Designing a Minibinder Against an Archaeal Nucleotidyltransferase Domain

A surface of aromatic rings and aliphatic side chains, interspersed with charged groups, poses a problem of fit. A binder must cover the nonpolar parts closely without stranding a charge or a hydrogen-bonding group away from water. The surface here belongs to a nucleotidyltransferase domain-containing protein from Candidatus Woesearchaeota archaeon, and the binder is a helical protein of 63 residues. All structures and binding outcomes below are computed predictions rather than laboratory measurements.

Target sequence: MNIKSIVSQLRKLDTKHRIKFILLFGSSATGKNTPMSDIDIAVYYEGTKEERFRFRMKASGHLPDKADVHIFQDVPLTVQKEMLQGKVVYVGDKNVLYDKNFRVMKEFNRFEKYYNECIEAYETA

Starting binder sequence: SKEKKQLREKIIKMLKILKKKVKSEKAKEFVENLLDFVENNKGISKTILKILLPLAEQMMKKI

Backbone model:
Amino acid sequence: MNIKSIVSQLRKLDTKHRIKFILLFGSSATGKNTPMSDIDIAVYYEGTKEERFRFRMKASGHLPDKADVHIFQDVPLTVQKEMLQGKVVYVGDKNVLYDKNFRVMKEFNRFEKYYNECIEAYETA
Amino acid sequence: SKEKKQLREKIIKMLKILKKKVKSEKAKEFVENLLDFVENNKGISKTILKILLPLAEQMMKKI
């Protein structure tokens, strides 16, 4: 199953039109994948945390084991940054995509400061 | 699957050590958020674990 088929299946499962974007990340996004590689997919799903969890489980049950589906809102900031550096494979709402891209980069710059503080605190301890 | 389990457990061990050693409340919150994510998500893909591993290692090595 290729990424086009995966996106089609995800949109079919999204009967309430809550997916706002889908990203391809990891080796599949960089072109370094093989036929045996996992396909890493990030879905931005507008809903409560419980609704996002249920959608992730439903999507995983309808896709091959090599397709790893993650909900964009439910991963740490550093992972979100890596996801956004991948390929955009579906846009349901471009304003949501643009907003999240700006917000993640802004917050990552702030967390870069906290990351450096973590390293410095360990060194002085 | 065995590799994923071992990698996940290694990251958890490092994050628990970091949680005890960092002194800034904001750095502690950053580490706690990572630890919570990894501990409560056994279905984490190998790709995500490989994103988090060098971050945790770098923090453990003081660089």

The binder begins with its second helix against target residues V75, P76, F111, Y114 and C118. Its third helix runs from target F25, D40 and H70, past V79 and E82, to Y115 and Y122. Each design mutates the template, meaning the best binder so far, and is compared with it.

The first design carries F37M and is predicted to bind far worse. In the template, this phenylalanine of the second helix rests on target V75 and P76. With methionine, the binder has no reliably predicted placement at all. A flat, rigid ring often stacks well on proline, and a flexible chain may be a poor substitute despite being nonpolar. The starting binder remains the template.

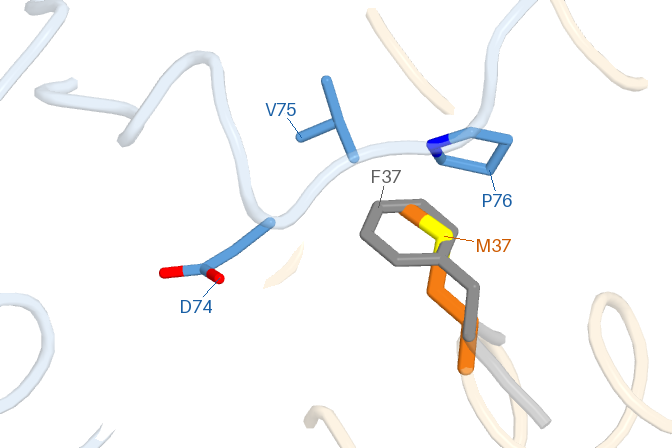
F37M beside target D74, V75 and P76, with the old side chain in gray, the new one in orange and target residues in blue. The close-ups each come from a single predicted structure, whose polar contacts are dashed; a bond that most other predictions lack is treated as absent in the text.

With G43N and M60I together, predicted binding is essentially unchanged. Binder position 43 lies in the loop before the third helix and hydrogen bonds to target R56 through its backbone, which asparagine does as well as glycine. Position 60, in the third helix, makes no lasting contact as either residue. Neither new side chain adds an interaction, and neither is kept.

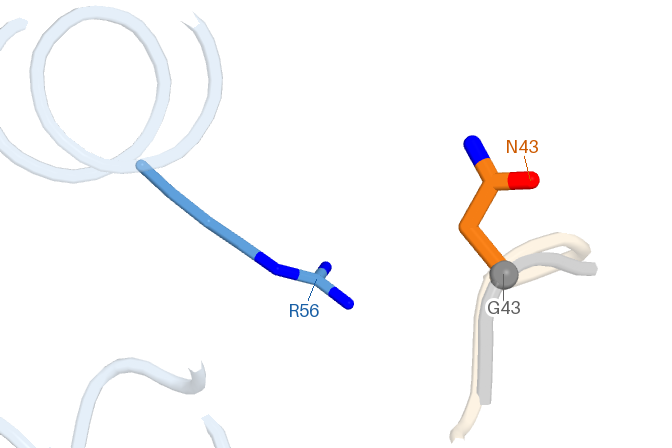
G43N near target R56.

The next design combines F30E with L55F, and its predicted affinity is higher. In the second helix, glutamate retains the contact that phenylalanine made with target F111 and adds L77, presumably using the nonpolar stem of its side chain. In the third, L55 lay on target Y115, whereas F55 meets T78, F108 and F111. Binder V22 and A27 now touch Y115, although A27 leaves C118 and the hydrogen bonds from G43 to target R56 and S45 to target D40 disappear.

Placing a ring among target rings is a plausible source of the gain, but the two mutations cannot be credited separately. Both enter the template.

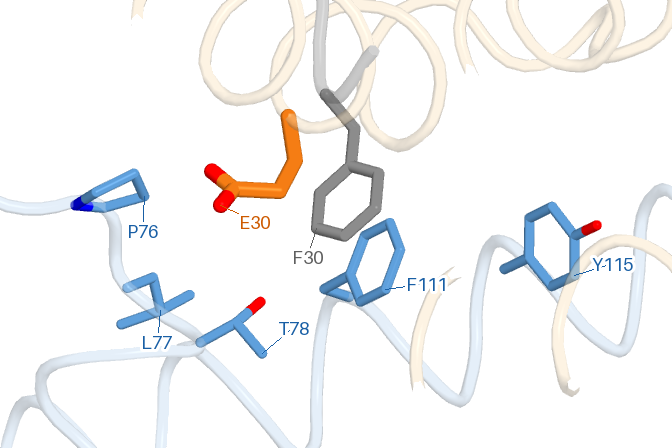
F30E with target P76, L77, T78, F111 and Y115.

K23L paired with F37E is computed to be strongly unfavorable. Lysine 23, in the loop before the second helix, lies along target C118 and Y122, while the shorter leucine reaches only C118. Glutamate 37 keeps target P76 but loses V75, and it brings a negative charge near target D74. Either mutation could be responsible, though the result agrees with a preference for the ring at 37. Both are discarded.

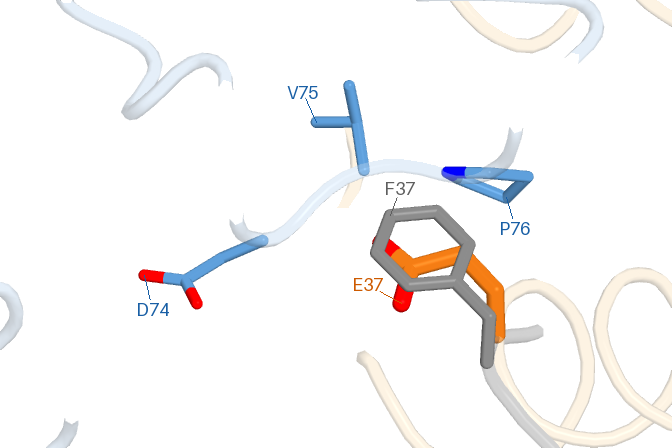
F37E beside target D74, V75 and P76.

Predicted affinity decreases when K26E and E30A are introduced into the second helix. Glutamate 26 still lies against target Y114 but lacks the hydrogen bond that lysine made to it. Alanine 30 touches target F111 without reaching L77, and binder A27 loses Y114 and Y115. The helix appears less well seated with these shorter side chains, so the template keeps K26 and E30.

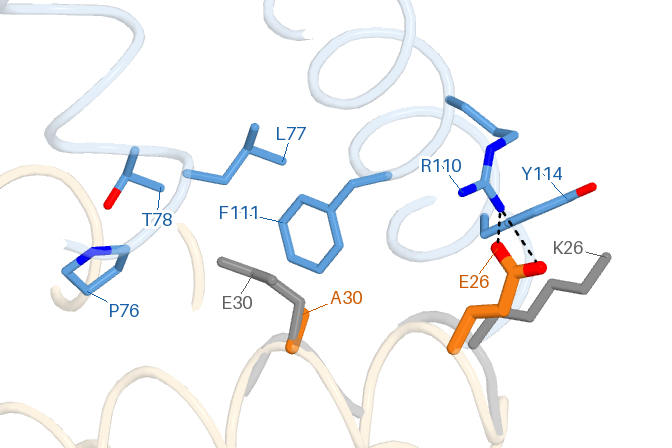
K26E and E30A with target L77, R110, F111 and Y114.

A design with S24D and I51L has much lower predicted affinity. Loop residue 24 touches target C118 both before and after, and position 51 in the third helix still meets target F25 and E82. The contacts therefore do not explain the loss. Aspartate may be costly to shield from water beside a cysteine, or leucine may fit differently because it branches farther from the backbone. Neither is retained.

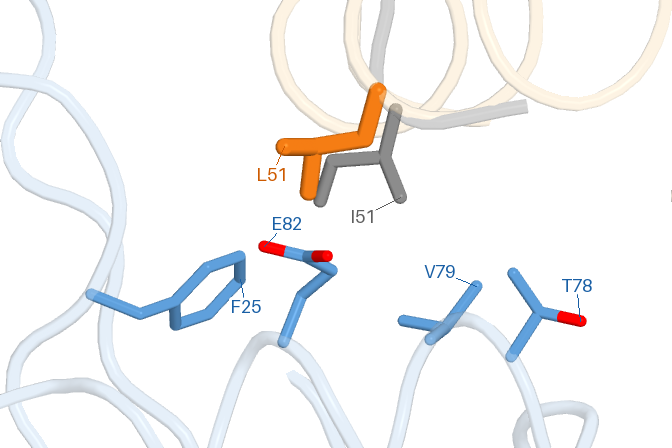
I51L among target F25, T78, V79 and E82.

K62G, at the end of the third helix, is predicted to bind worse. The lysine lays its hydrocarbon chain on target Y115 and I119 and hydrogen bonds to N116. Glycine scarcely grazes the first two and loses the bond, while binder V22 and A27 also slip off their target tyrosines. Removing the side chain probably costs both packing and helix stability, since glycine favors a flexible backbone. Lysine stays.

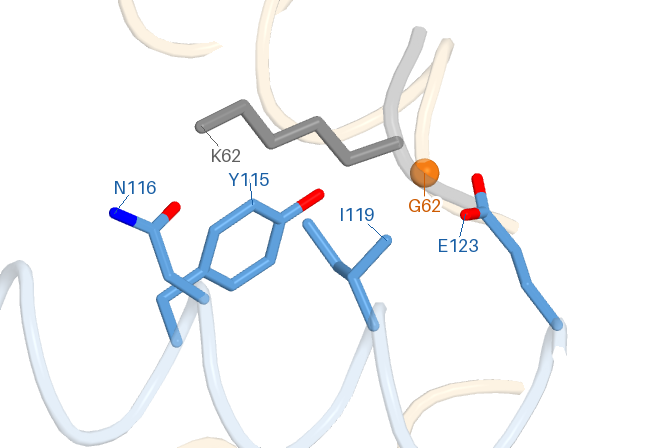
K62G near target Y115, N116, I119 and E123.

In the first helix, L18F reduces predicted binding. Leucine only brushes target Y115, whereas phenylalanine sits against both Y115 and I119. Other binder residues give way, however: V22 loses Y115, I63 loses I119 and E30 loses L77. The ring seems to compete for surface that its neighbors already cover, a reminder that one residue's new contacts need not benefit the whole interface. The template is unchanged.

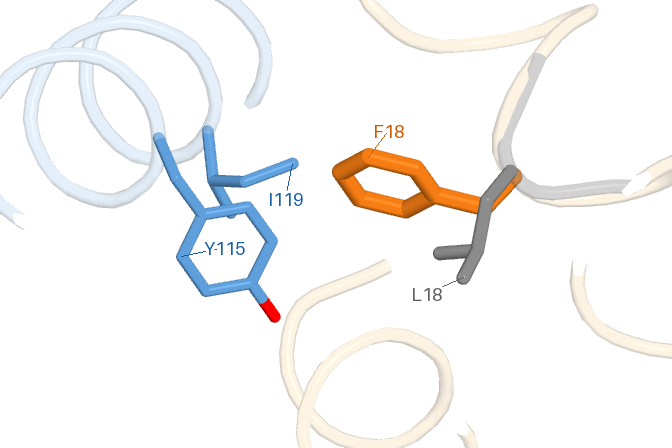
L18F beside target Y115 and I119.

When the third helix receives I48Q and F55Y, predicted affinity falls sharply. Isoleucine 48 touches target H70 and V79. Glutamine forms a hydrogen bond to H70 but gives up V79. Tyrosine 55 keeps target T78, F108 and F111, while binder A27 loses Y114 and E30 loses L77. Both mutations put polar groups on largely nonpolar surface, and the new bond may not repay the cost of removing their water. The pair is set aside.

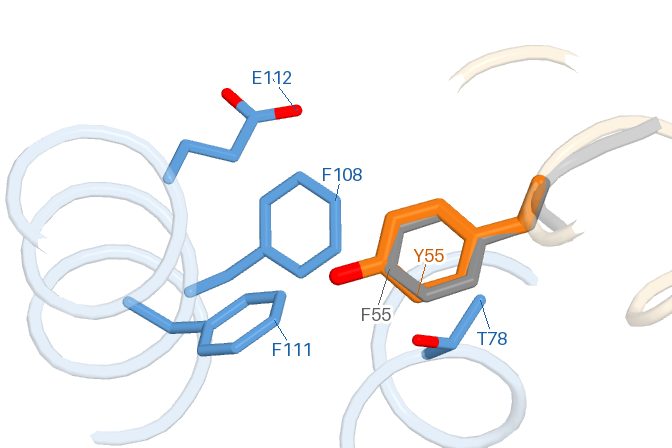
F55Y with target T78, F108, F111 and E112.

The combination of M59F and M60W is predicted to bind much worse. Methionine 59, in the third helix, lies on target F111 and Y115, with a backbone hydrogen bond to Y115. Phenylalanine trades F111 for I119 and loses that bond, and tryptophan 60 finds no stable partner. Binder F55 also loses target F108, and K26 comes near the like charge of target R110. The added bulk may shift the binder as a whole, and both methionines are retained.

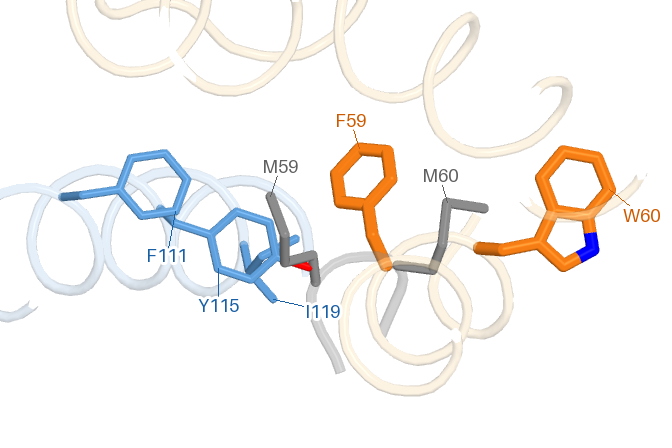
M59F and M60W near target F111, Y115 and I119.

A27I leaves predicted affinity about where it was. This alanine in the second helix touches target F111, Y114 and Y115, and isoleucine exchanges F111 for C118. Binder S24 gains a hydrogen bond to Y114, but V22, E30 and M59 each lose a target contact. The larger side chain is apparently accommodated, with gains and losses that roughly cancel. Alanine stays in the template.

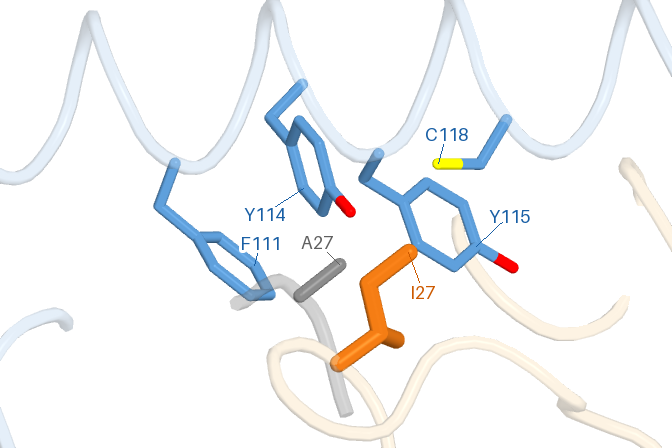
A27I among target F111, Y114, Y115 and C118.

F55Y on its own is computed to be unfavorable. The ring still meets target T78, F108 and F111, but binder A27 again loses Y114 and E30 again loses L77. Since the only chemical difference is a hydroxyl, the pocket probably lacks either the room or a suitable partner for it. The loss is smaller than with I48Q present, which suggests that the glutamine carried a cost of its own. F55 is kept.

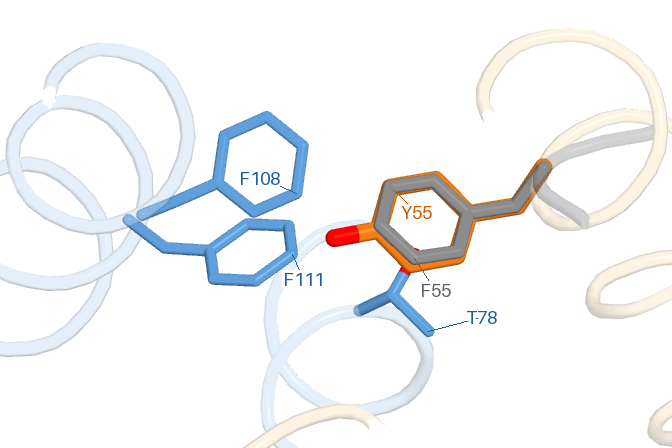
F55Y with target T78, F108 and F111.

Predicted binding is greatly reduced by F55M together with M59W. Methionine 55 holds only target T78, leaving F108 and F111. Tryptophan 59 still covers target F111 and Y115 but lacks the backbone hydrogen bond. Although the mutations cannot be separated, a ring at 59 evidently does not make up for removing the one at 55. Neither is adopted.

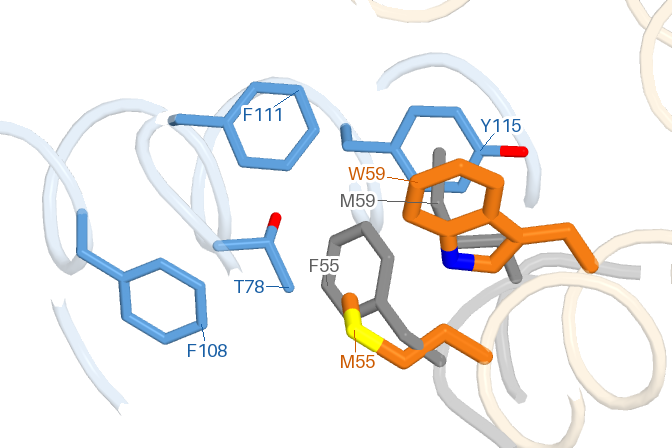
F55M and M59W with target T78, F108, F111 and Y115.

For S24F with F37A, predicted affinity is lower. Phenylalanine in the loop adds target Y114 to the C118 contact that serine made, while alanine 37 keeps target P76 and loses V75. Every design that replaces F37 has fared worse, consistent with a need for its ring. This loss is milder than with methionine, perhaps because F24 partly compensates, but that is untested. The template stands.

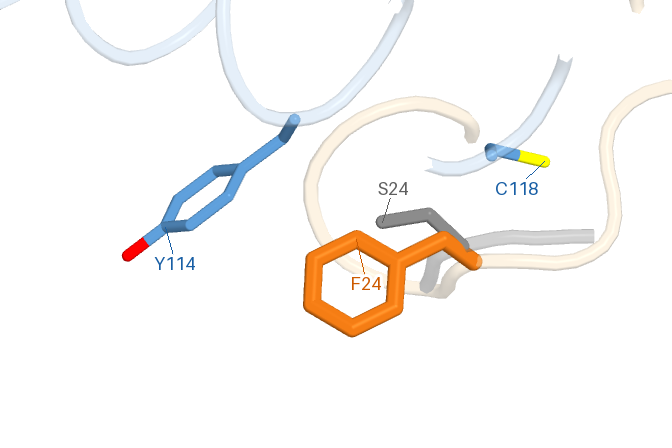
S24F beside target Y114 and C118.

The mutation L34I increases predicted affinity. Both isomers sit in the second helix against target P76, so the residue's own partner is unchanged. The difference appears a turn away, where binder E30 gains a hydrogen bond to the backbone of target L77. Isoleucine branches closer to the main chain, and this may let the helix settle so that the carboxylate reaches a backbone amide. I34 joins the template.

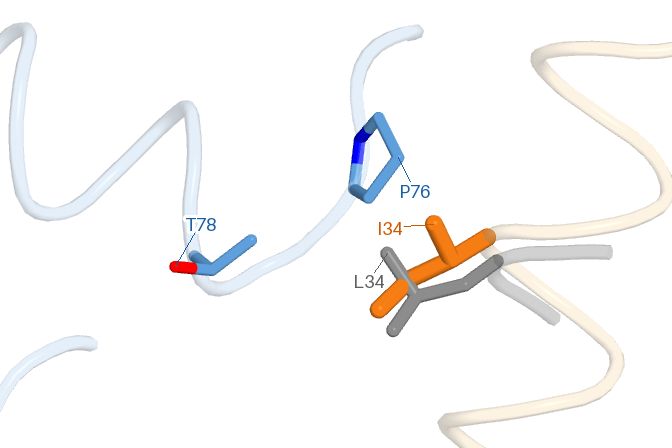
L34I next to target P76 and T78.

With L52Q, the binder is predicted to bind far worse. Leucine in the third helix rests on target V79, whereas glutamine leaves it and hydrogen bonds to T78. Binder I51, F55 and M59 pick up contacts, but V22 loses target Y115 and K23 loses C118 and Y122. As at position 48, a hydrogen bond seems a poor exchange for nonpolar cover of V79. Leucine is retained.

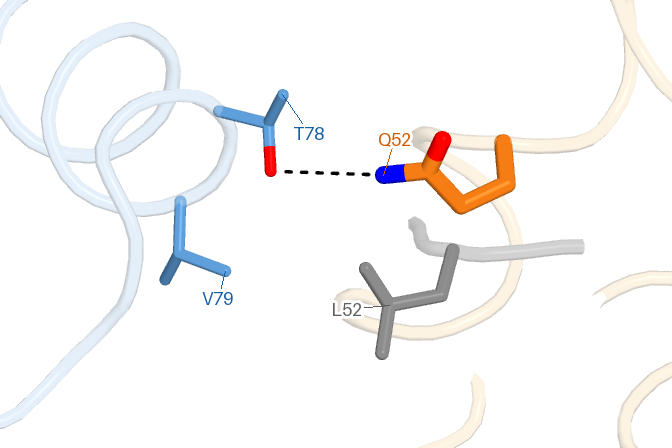
L52Q beside target T78 and V79.

The best design overall carries F30E, L34I and L55F. It is predicted to bind far better than the starting binder, and its interface is modelled with confidence.

Final binder sequence: SKEKKQLREKIIKMLKILKKKVKSEKAKEEVENILDFVENNKGISKTILKILLPFAEQMMKKI

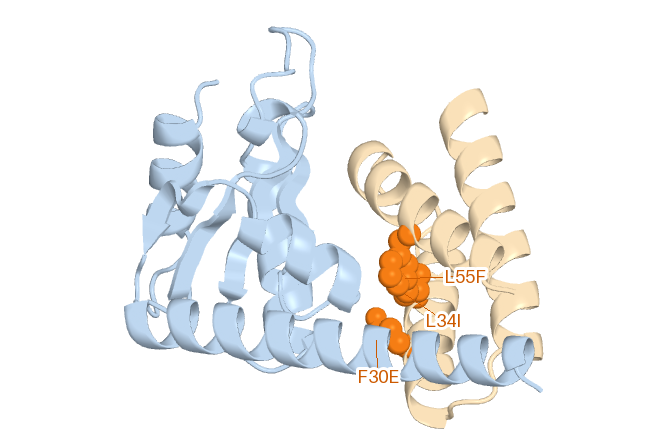
The final complex, with the target in pale blue, the binder in pale orange and the side chains that differ from the start as orange spheres.

For this target, the predictions favor closely fitted nonpolar side chains on two helices. Phenylalanine suits binder position 37, over target V75 and P76, and position 55, against T78, F108 and F111. Isoleucine is preferred to leucine at 34, on P76. Aliphatic residues at 48, 51 and 52 cover target V79, and methionine at 59 spans F111 and Y115. Position 27 accepts alanine or isoleucine.

Polar binder residues fit where they both pack and hydrogen bond, as with E30 at target L77 and T47 at D40. Long lysines at 23, 26 and 62 cover the target helix from Y114 to Y122. The predictions argue against glutamine around V79, a hydroxyl on the ring at 55 and glycine at 62. They also discourage a ring at 18 and, less certainly because other mutations accompanied it, a ring at 59.